ORF029 is the target here, in a 120-residue sequence that may be just one domain of the protein. Its binding site combines a long helix near the C-terminus with a patch of strands and loops toward the N-terminus. The starting design, a 76-residue minibinder with three helices, reaches across both. All structures and effects on binding described here come from computed models of the complex, not from measurements.

Target sequence: MIIEKVVYNIDNGQPFLVSLNEEGESIYPDFEYTETPIPEGIYQPIYFDVENNKWIGSTREEYESSLEETHQSGVDKDKIISDLTIQLAAQQDDITNLKELTASLSLALAQIQGGISNEV

Starting binder: SIKEIIEKMKELIKLLAEIIGLGMDEYPREFYREMLIEYIENFLKALKNGDFTRAYIFIYLAYQLAKMIKKELEKQ

Folding the sequences together gives this model.
């Protein structure tokens, strides 16, 4: 296994590790990709604009606003409030999952690193 | 998305348990072992900072590298 480079899906930024197969041929993904790295400071949704050769995405403020969505429109506030409550409950479940999985991943990482660290 | 990050975290945790059981501490390609550690550390840092774009990138990289390491360990 020899890793040559990272490429990114132009539609969503998903990375792919390009590696050599047993016959010495480079394995590329099936999706359209770019070698242009995703810059810091842009948020999902992201995509690569091939014509302008640049990544397009949201600012942090735009992304955070899309998560919370507070509308002052007077149209059907009861439906909007109901939908927002459902979205908030789903986000709280995701936050709980992230917290638990982060702890599990940190433990697994320590086990991998522990093969290097000697503890008396 | 956050859902995709959660799914990849579950898959990665399972893979890490498998490669630890296969003898990851004796894996001869130290550079790739350190690379996996670095991807996971960068993921955790990005997640802590709320940089979900970086977290998304690093969790996918860590997952792919862990799969490649598992495949090599299974050949031993």
């Amino acid at each position: 296994m020899i890793i040559e480079k990272v490429v990114y899906n132009i539609d969503n930024g998903q990375p792919f590790l390009v590696s050599l197969n047993e016959e010495g041929e480079s394995i590329y993904p099936d999706f359209e990709y770019t070698e242009t790295p995703i810059p810091e400071g842009i948020y999902q949704p992201i995509y690569f604009d091939v014509e302008n050769n640049k990544w397009i995405g949201s600012t942090r403020e735009e992304y955070e606003s899309s998560l919370e969505e507070t509308h002052q429109s007077g149209v059907d506030k009861d439906k909007i409030i109901s939908d927002l409550t459902i979205q908030l409950a789903a986000q709280q479940d995701d936050i709980t999952n992230l917290k638990e999985l982060t702890a599990s991943l940190s433990l697994a990482l320590a086990q991998i690193q522990g093969g290097i660290s000697n503890e008396v | 998305s956050i859902k995709e990050i959660i799914e990849k975290m579950k898959e990665l945790i399972k893979l890490l348990a498998e490669i630890i059981g296969l003898g990851m501490d004796e894996y001869p390609r130290e550079f790739y072992r350190e690379m996996l550690i670095e991807y996971i550390e960068n993921f955790l840092k990005a997640l802590k900072n709320g940089d979900f774009t970086r977290a998304y990138i690093f969790i996918y990289l860590a997952y792919q590298l862990a799969k490649m390491i598992k495949k090599e360990l299974e050949k031993q």

Round 1: What happens when the binder takes Y27W, R29H and I57K together? Its loop residue Tyr27 grazes target Met1, Arg29 hydrogen-bonds to that methionine's backbone, and Ile57 in helix 3 rests against target Ile38.

Result: Predicted affinity decreases, and the starting design stays. The variant cannot be placed reliably on the target. A charge at a hydrophobic contact could be responsible, as could losing the arginine's reach.

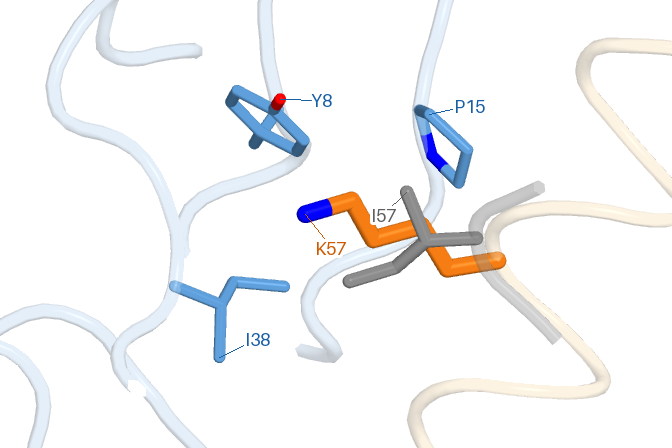
I57K near target Tyr8, Pro15 and Ile38, with the old side chain in gray, the new one in orange and target residues in blue. Each close-up shows one of several predicted models, with close polar atoms joined by dashes; a bond that most other predictions lack is treated as absent in the text.

Round 2: What does I37V do on its own? In binder helix 2, Ile37 lies against target Leu109, Ile112 and Gln113.

Result: The prediction hardly moves, so isoleucine stays. Valine, one carbon smaller, keeps target Leu109 and Gln113 but loses Ile112, suggesting that this particular contact is dispensable.

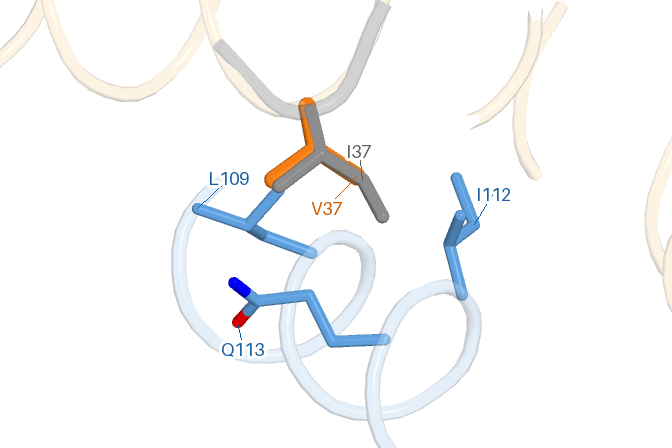
I37V beside target Leu109, Ile112 and Gln113.

Round 3: How do Y56R and L61D fare in helix 3? Binder Tyr56 leans on target Gln14, while Leu61 nestles among the target's Val6, Pro15 and Leu17.

Result: The pair comes out behind in the prediction and is dropped. No dependable binding arrangement emerges. Aspartate is the chemical suspect, since burying a charge among nonpolar side chains is costly.

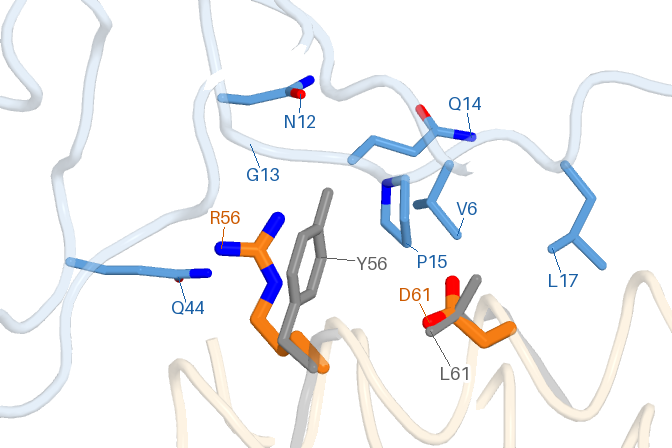
L61D and Y56R laid onto the earlier design's pose, near target Val6, Gln14, Pro15 and Leu17.

Round 4: What about I13M, I37Y and R54K, one replacement per helix? Binder Ile13 meets target Leu101, Ser104 and Leu105, and Ile37 meets target Leu109, Ile112 and Gln113. Binder Arg54 hydrogen-bonds to the target backbone at Ile38 and Pro39 and lies against Glu40.

Result: The predicted effect is negative, and none is kept. The modelled complex is too uncertain to read, though tyrosine may be too bulky where isoleucine and valine both fit.

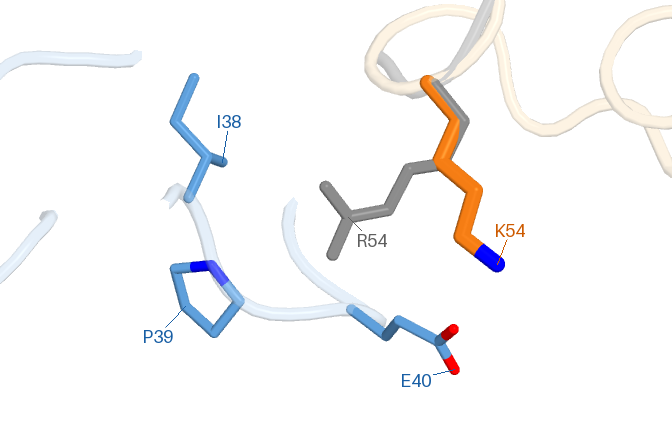
R54K laid onto the earlier design's pose, with target Ile38, Pro39 and Glu40.

Round 5: How does R54K do alongside E41K? Binder Glu41, in helix 2, hydrogen-bonds to target Gln113, and Arg54 holds the backbone of target Ile38 and Pro39.

Result: Predicted affinity is about the same, and the pair is set aside. Binder Lys41 only skims the target, while Lys54 trades the backbone bonds for a salt bridge to target Glu40. The gain may offset the losses.

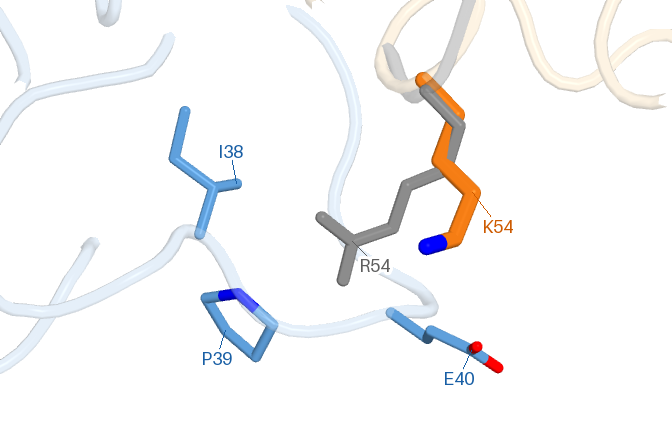
R54K next to target Ile38, Pro39 and Glu40.

Round 6: What follows from K3N and E72Q, near the binder's ends? Its Lys3 forms a salt bridge with target Asp94, and its Glu72 touches target Met1 and bonds to that residue's backbone.

Result: The predicted effect is neutral, and neither is adopted. The salt bridge and hydrogen bond disappear, though Gln72 still touches target Met1. Such peripheral polar links may add little because water competes for them.

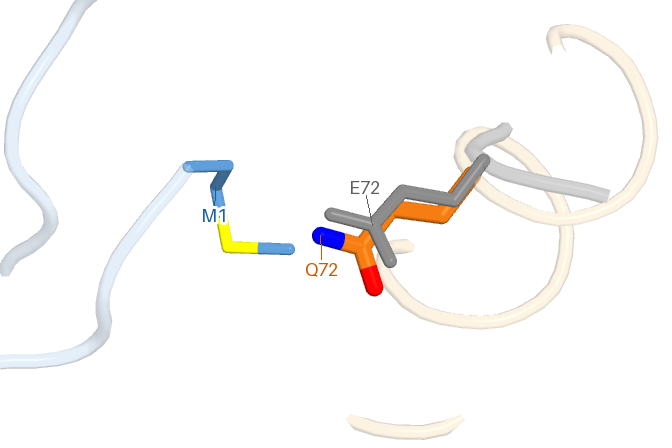
E72Q beside target Met1.

Round 7: Where do Y56N and L65Y lead? In binder helix 3, Tyr56 contacts target Gln14, and Leu65 just reaches target Ile3 and Leu17.

Result: Predicted affinity decreases, so both are discarded. Without a trustworthy model of the complex the cause is unclear, but a ring at position 65 might crowd its neighbours.

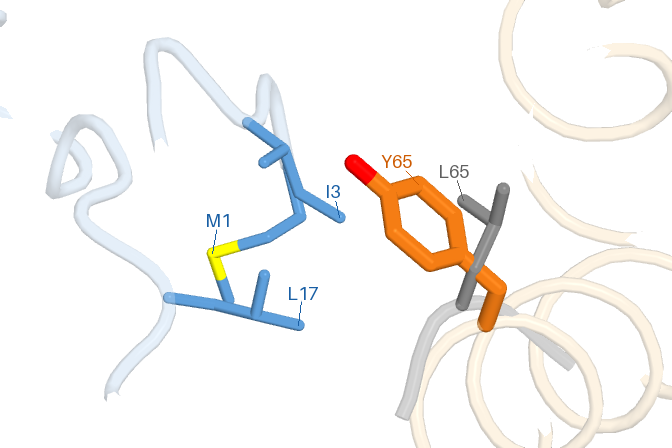
L65Y with target Met1, Ile3 and Leu17.

Round 8: What is the effect of L47R, F52I and R54Y? Binder Leu47, in helix 2, touches target Leu98. In helix 3, Phe52 brushes target Tyr43 and Tyr63, and Arg54 bonds to the backbone of target Ile38 and Pro39.

Result: This variant falls behind in the prediction and is not kept. Its placement is uncertain. Charge beside a leucine could hurt, and tyrosine may be unable to reproduce the backbone bonds.

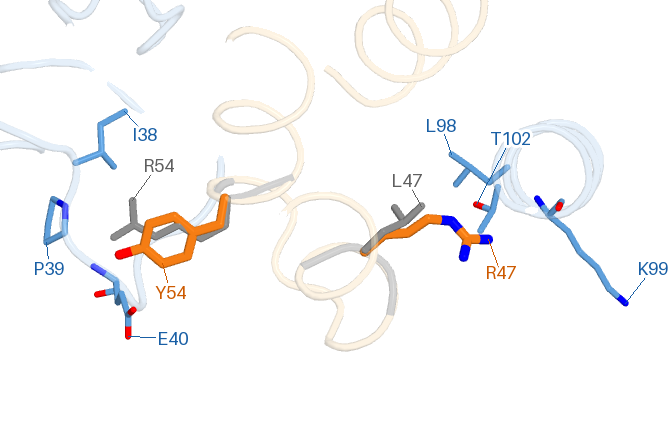
L47R and R54Y laid onto the earlier design's pose, near target Ile38, Pro39, Leu98 and Thr102.

Round 9: What does Y56R do alone? The binder's original tyrosine rests on target Gln14.

Result: Predicted affinity holds level, and the starting design remains. Binder Arg56 swaps that contact for a hydrogen bond to the backbone of target Asn12. This tolerance points to L61D as the likely problem in round 3.

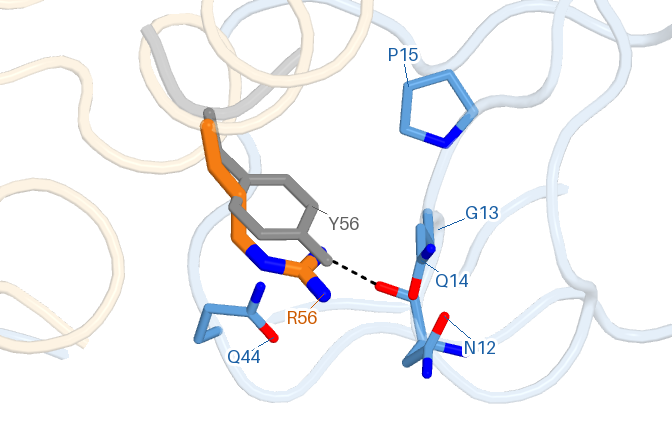
Y56R near target Asn12, Gly13 and Gln14.

Round 10: And R54Q alone? Binder Arg54 bonds to the target backbone at Ile38 and Pro39 and lies along Glu40.

Result: Predicted affinity increases, making this the best design so far. Glutamine preserves those contacts, and two hydrogen bonds appear nearby: the binder's Gly50 backbone to target Tyr43, and binder Asp51 to the target's Gly41 backbone. The shorter side chain may let the binder's loop settle closer.

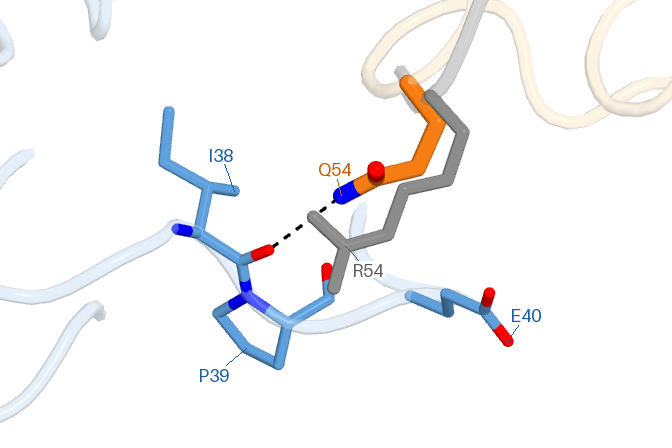
R54Q against target Ile38, Pro39 and Glu40.

Round 11: With Gln54 in place, what do Y39F, L47N and E72A change? In binder helix 2, Tyr39 grazes target Val6 and Leu17, and Leu47 meets target Leu98. Binder Glu72 touches and hydrogen-bonds to target Met1.

Result: The prediction is roughly a tie, and none carries forward. Binder Phe39 now contacts target Leu17, Asn47 adds a hydrogen bond to target Thr102, and Met9 reaches target Leu98. But Ala72 releases target Met1 and the binder's Lys3 salt bridge goes, so the changes may cancel.

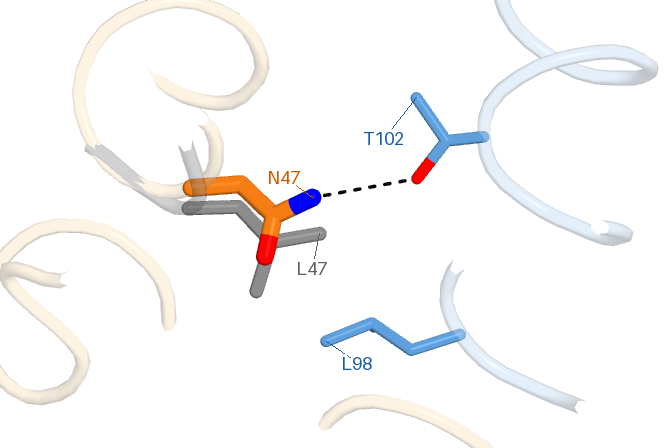
L47N beside target Leu98 and Thr102.

Round 12: How do E41Q and F58Y compare? Binder Glu41 hydrogen-bonds to target Gln113, while Phe58 in helix 3 has no consistent contact with the target.

Result: The pair comes out ahead in the prediction, and both are kept. The contacts do not readily explain why: Gln41 only skims target Leu109 and Gln113, and Tyr58 finds no lasting partner. Binder Arg29 does gain packing against target Met1, so the effect may be indirect.

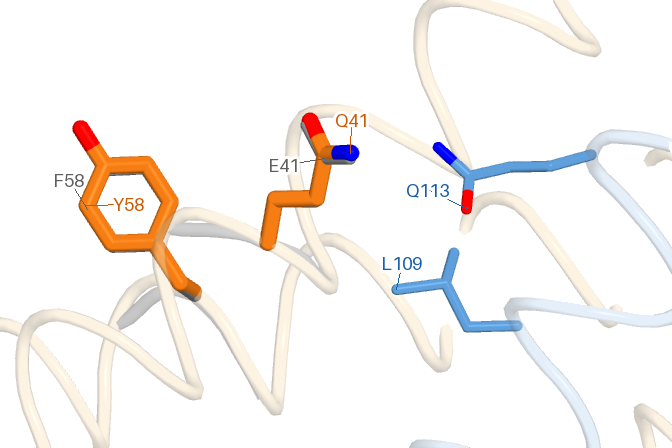
E41Q and F58Y, shown with target Leu109 and Gln113.

Round 13: What comes of I57N and Y60M in helix 3? Binder Ile57 now sits against target Pro15 and Ile38, and Tyr60 covers target Gln14 and Pro15.

Result: Predicted affinity decreases sharply, and the pair is dropped. No convincing complex forms in the model. Asparagine is polar and a poor helix former, so it may suit this nonpolar spot badly, though methionine could share the blame.

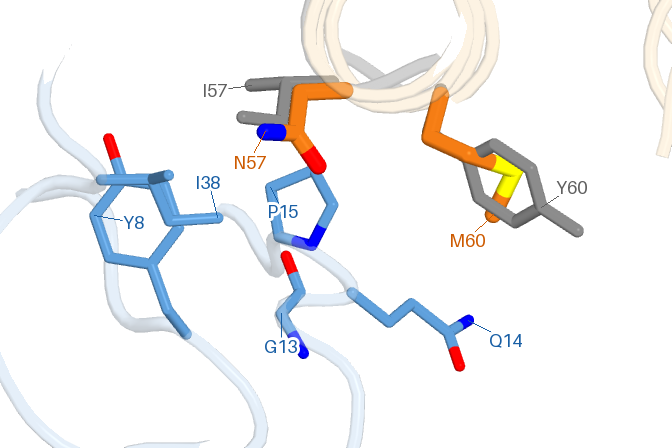
I57N and Y60M near target Gln14, Pro15 and Ile38.

Round 14: What does Y39F do by itself? Binder Tyr39 makes only glancing contact with target Val6 and Leu17.

Result: There is little predicted change, and tyrosine stays. Phenylalanine has no stable target contact, and binder Arg29 loses its packing against target Met1. Neither that packing nor the hydroxyl seems to matter much.

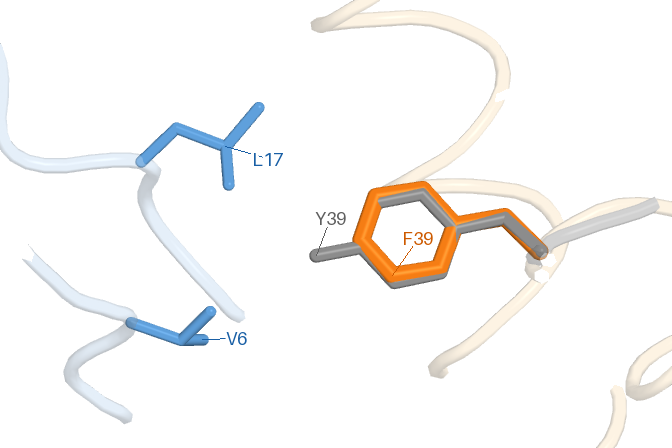
Y39F with target Val6 and Leu17.

Round 15: How does the binder respond to F52P and Y60I? Its Phe52, at the start of helix 3, lightly touches target Tyr43 and Tyr63, and its Tyr60 lies over target Gln14 and Pro15.

Result: The predicted effect is positive, and both join the best design so far. Binder Pro52 fits against target Tyr43, Thr85 and Ile86, while Ile60 retains target Pro15. Proline often suits a helix's first turn and stacks well on aromatic rings, but either replacement could supply the gain.

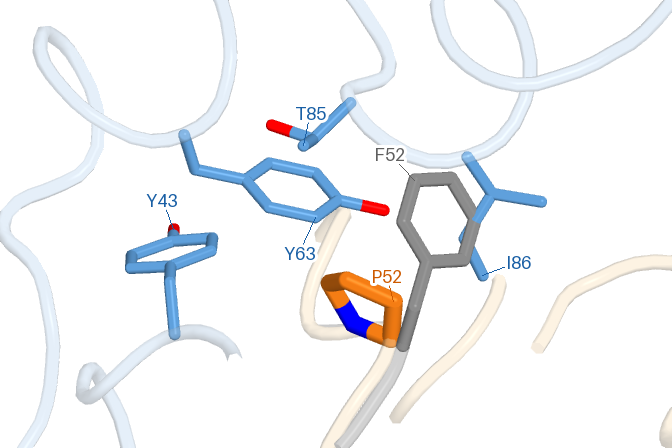
F52P among target Tyr43, Tyr63, Thr85 and Ile86.

Round 16: What about I6L, L47Y and L65Y? At this stage binder Ile6, in helix 1, contacts target Asp94. Binder Leu47 grazes target Ile86 and Thr102, and Leu65 grazes target Ile3 and Leu17.

Result: The variant comes out far behind in the prediction and is discarded. Each new side chain touches more: Leu6 meets target Asp94, Asn97 and Leu98, Tyr47 meets target Leu98 and Thr102, and Tyr65 presses on target Ile3 and Leu17. Yet the binder loses its Lys3 salt bridge and the bonds from Arg29 and Arg33 to the target backbone. The bulky rings may wedge the partners out of alignment.

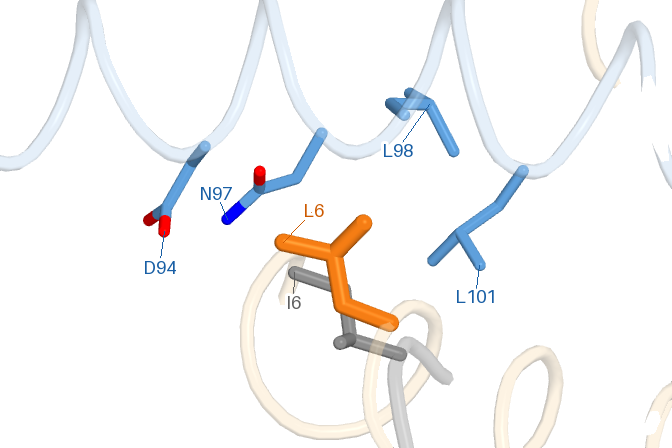
I6L beside target Asp94, Asn97, Leu98 and Leu101.

Round 17: How does I6L fare with D25H and I57T? Binder Ile6 touches target Asp94, loop residue Asp25 has no regular target partner, and Ile57 contacts target Pro15 and Ile38.

Result: Predicted affinity increases, and all three are kept. Binder Leu6 again spans target Asp94, Asn97 and Leu98, His25 stays free, and Thr57 retains only target Pro15. Leucine's broader contact may help, though it is never tested alone. Threonine, unlike lysine or asparagine, branches as isoleucine does, which may explain why it is tolerated.

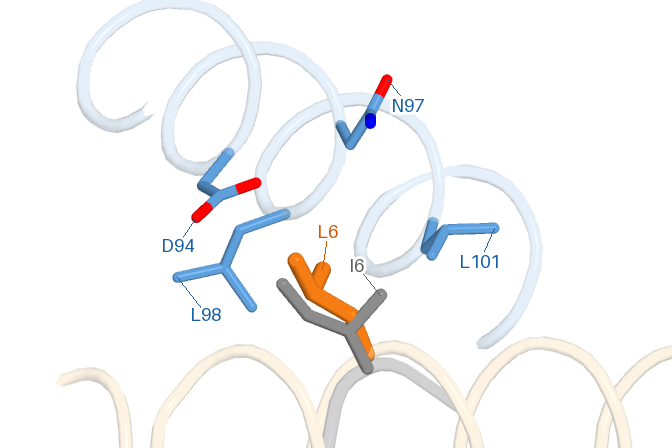
I6L with target Asp94, Asn97, Leu98 and Leu101.

This design is the best overall and comes out far ahead of the start in the prediction, with a confidently modelled interface. It carries I6L, D25H, E41Q, F52P, R54Q, I57T, F58Y and Y60I.

Final binder: SIKEILEKMKELIKLLAEIIGLGMHEYPREFYREMLIEYIQNFLKALKNGDPTQAYTYIILAYQLAKMIKKELEKQ

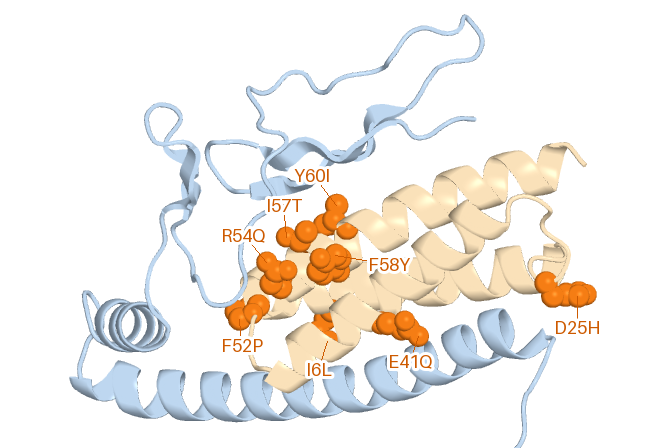
The whole final complex, with the target in pale blue, the binder in pale orange and side chains that differ from the start as orange spheres.

So what does ORF029 want from a binder? Along its long helix, the predictions favor a hydrophobic stripe: binder Leu6, Met9, Leu12, Ile13, Leu16, Ile20, Ile37, Ile40 and Phe43 cover the target from Leu98 to Ile112, though most were never varied. On the strand patch, they favor nonpolar side chains at binder positions 60, 61 and 68 and a compact, branched one at 57, with binder Tyr32 and Gln64 bonding to the target backbone. At the target loop from Ile38 to Tyr43, glutamine at binder position 54 is the one predicted gain traced to a single replacement, and it sits beside Pro52 and hydrogen bonds from binder Gly50, Asp51 and Thr53.

Binder positions 3, 39 and 72 look forgiving, and 56 accepts arginine. The predictions argue against aspartate at 61 and, more tentatively because each came with other untested or uncertain replacements, lysine or asparagine at 57, arginine at 47, and tyrosine at 37, 47, 54 or 65. They favor side chains that fit the nonpolar surfaces while leaving the surrounding hydrogen bonds to the target backbone intact.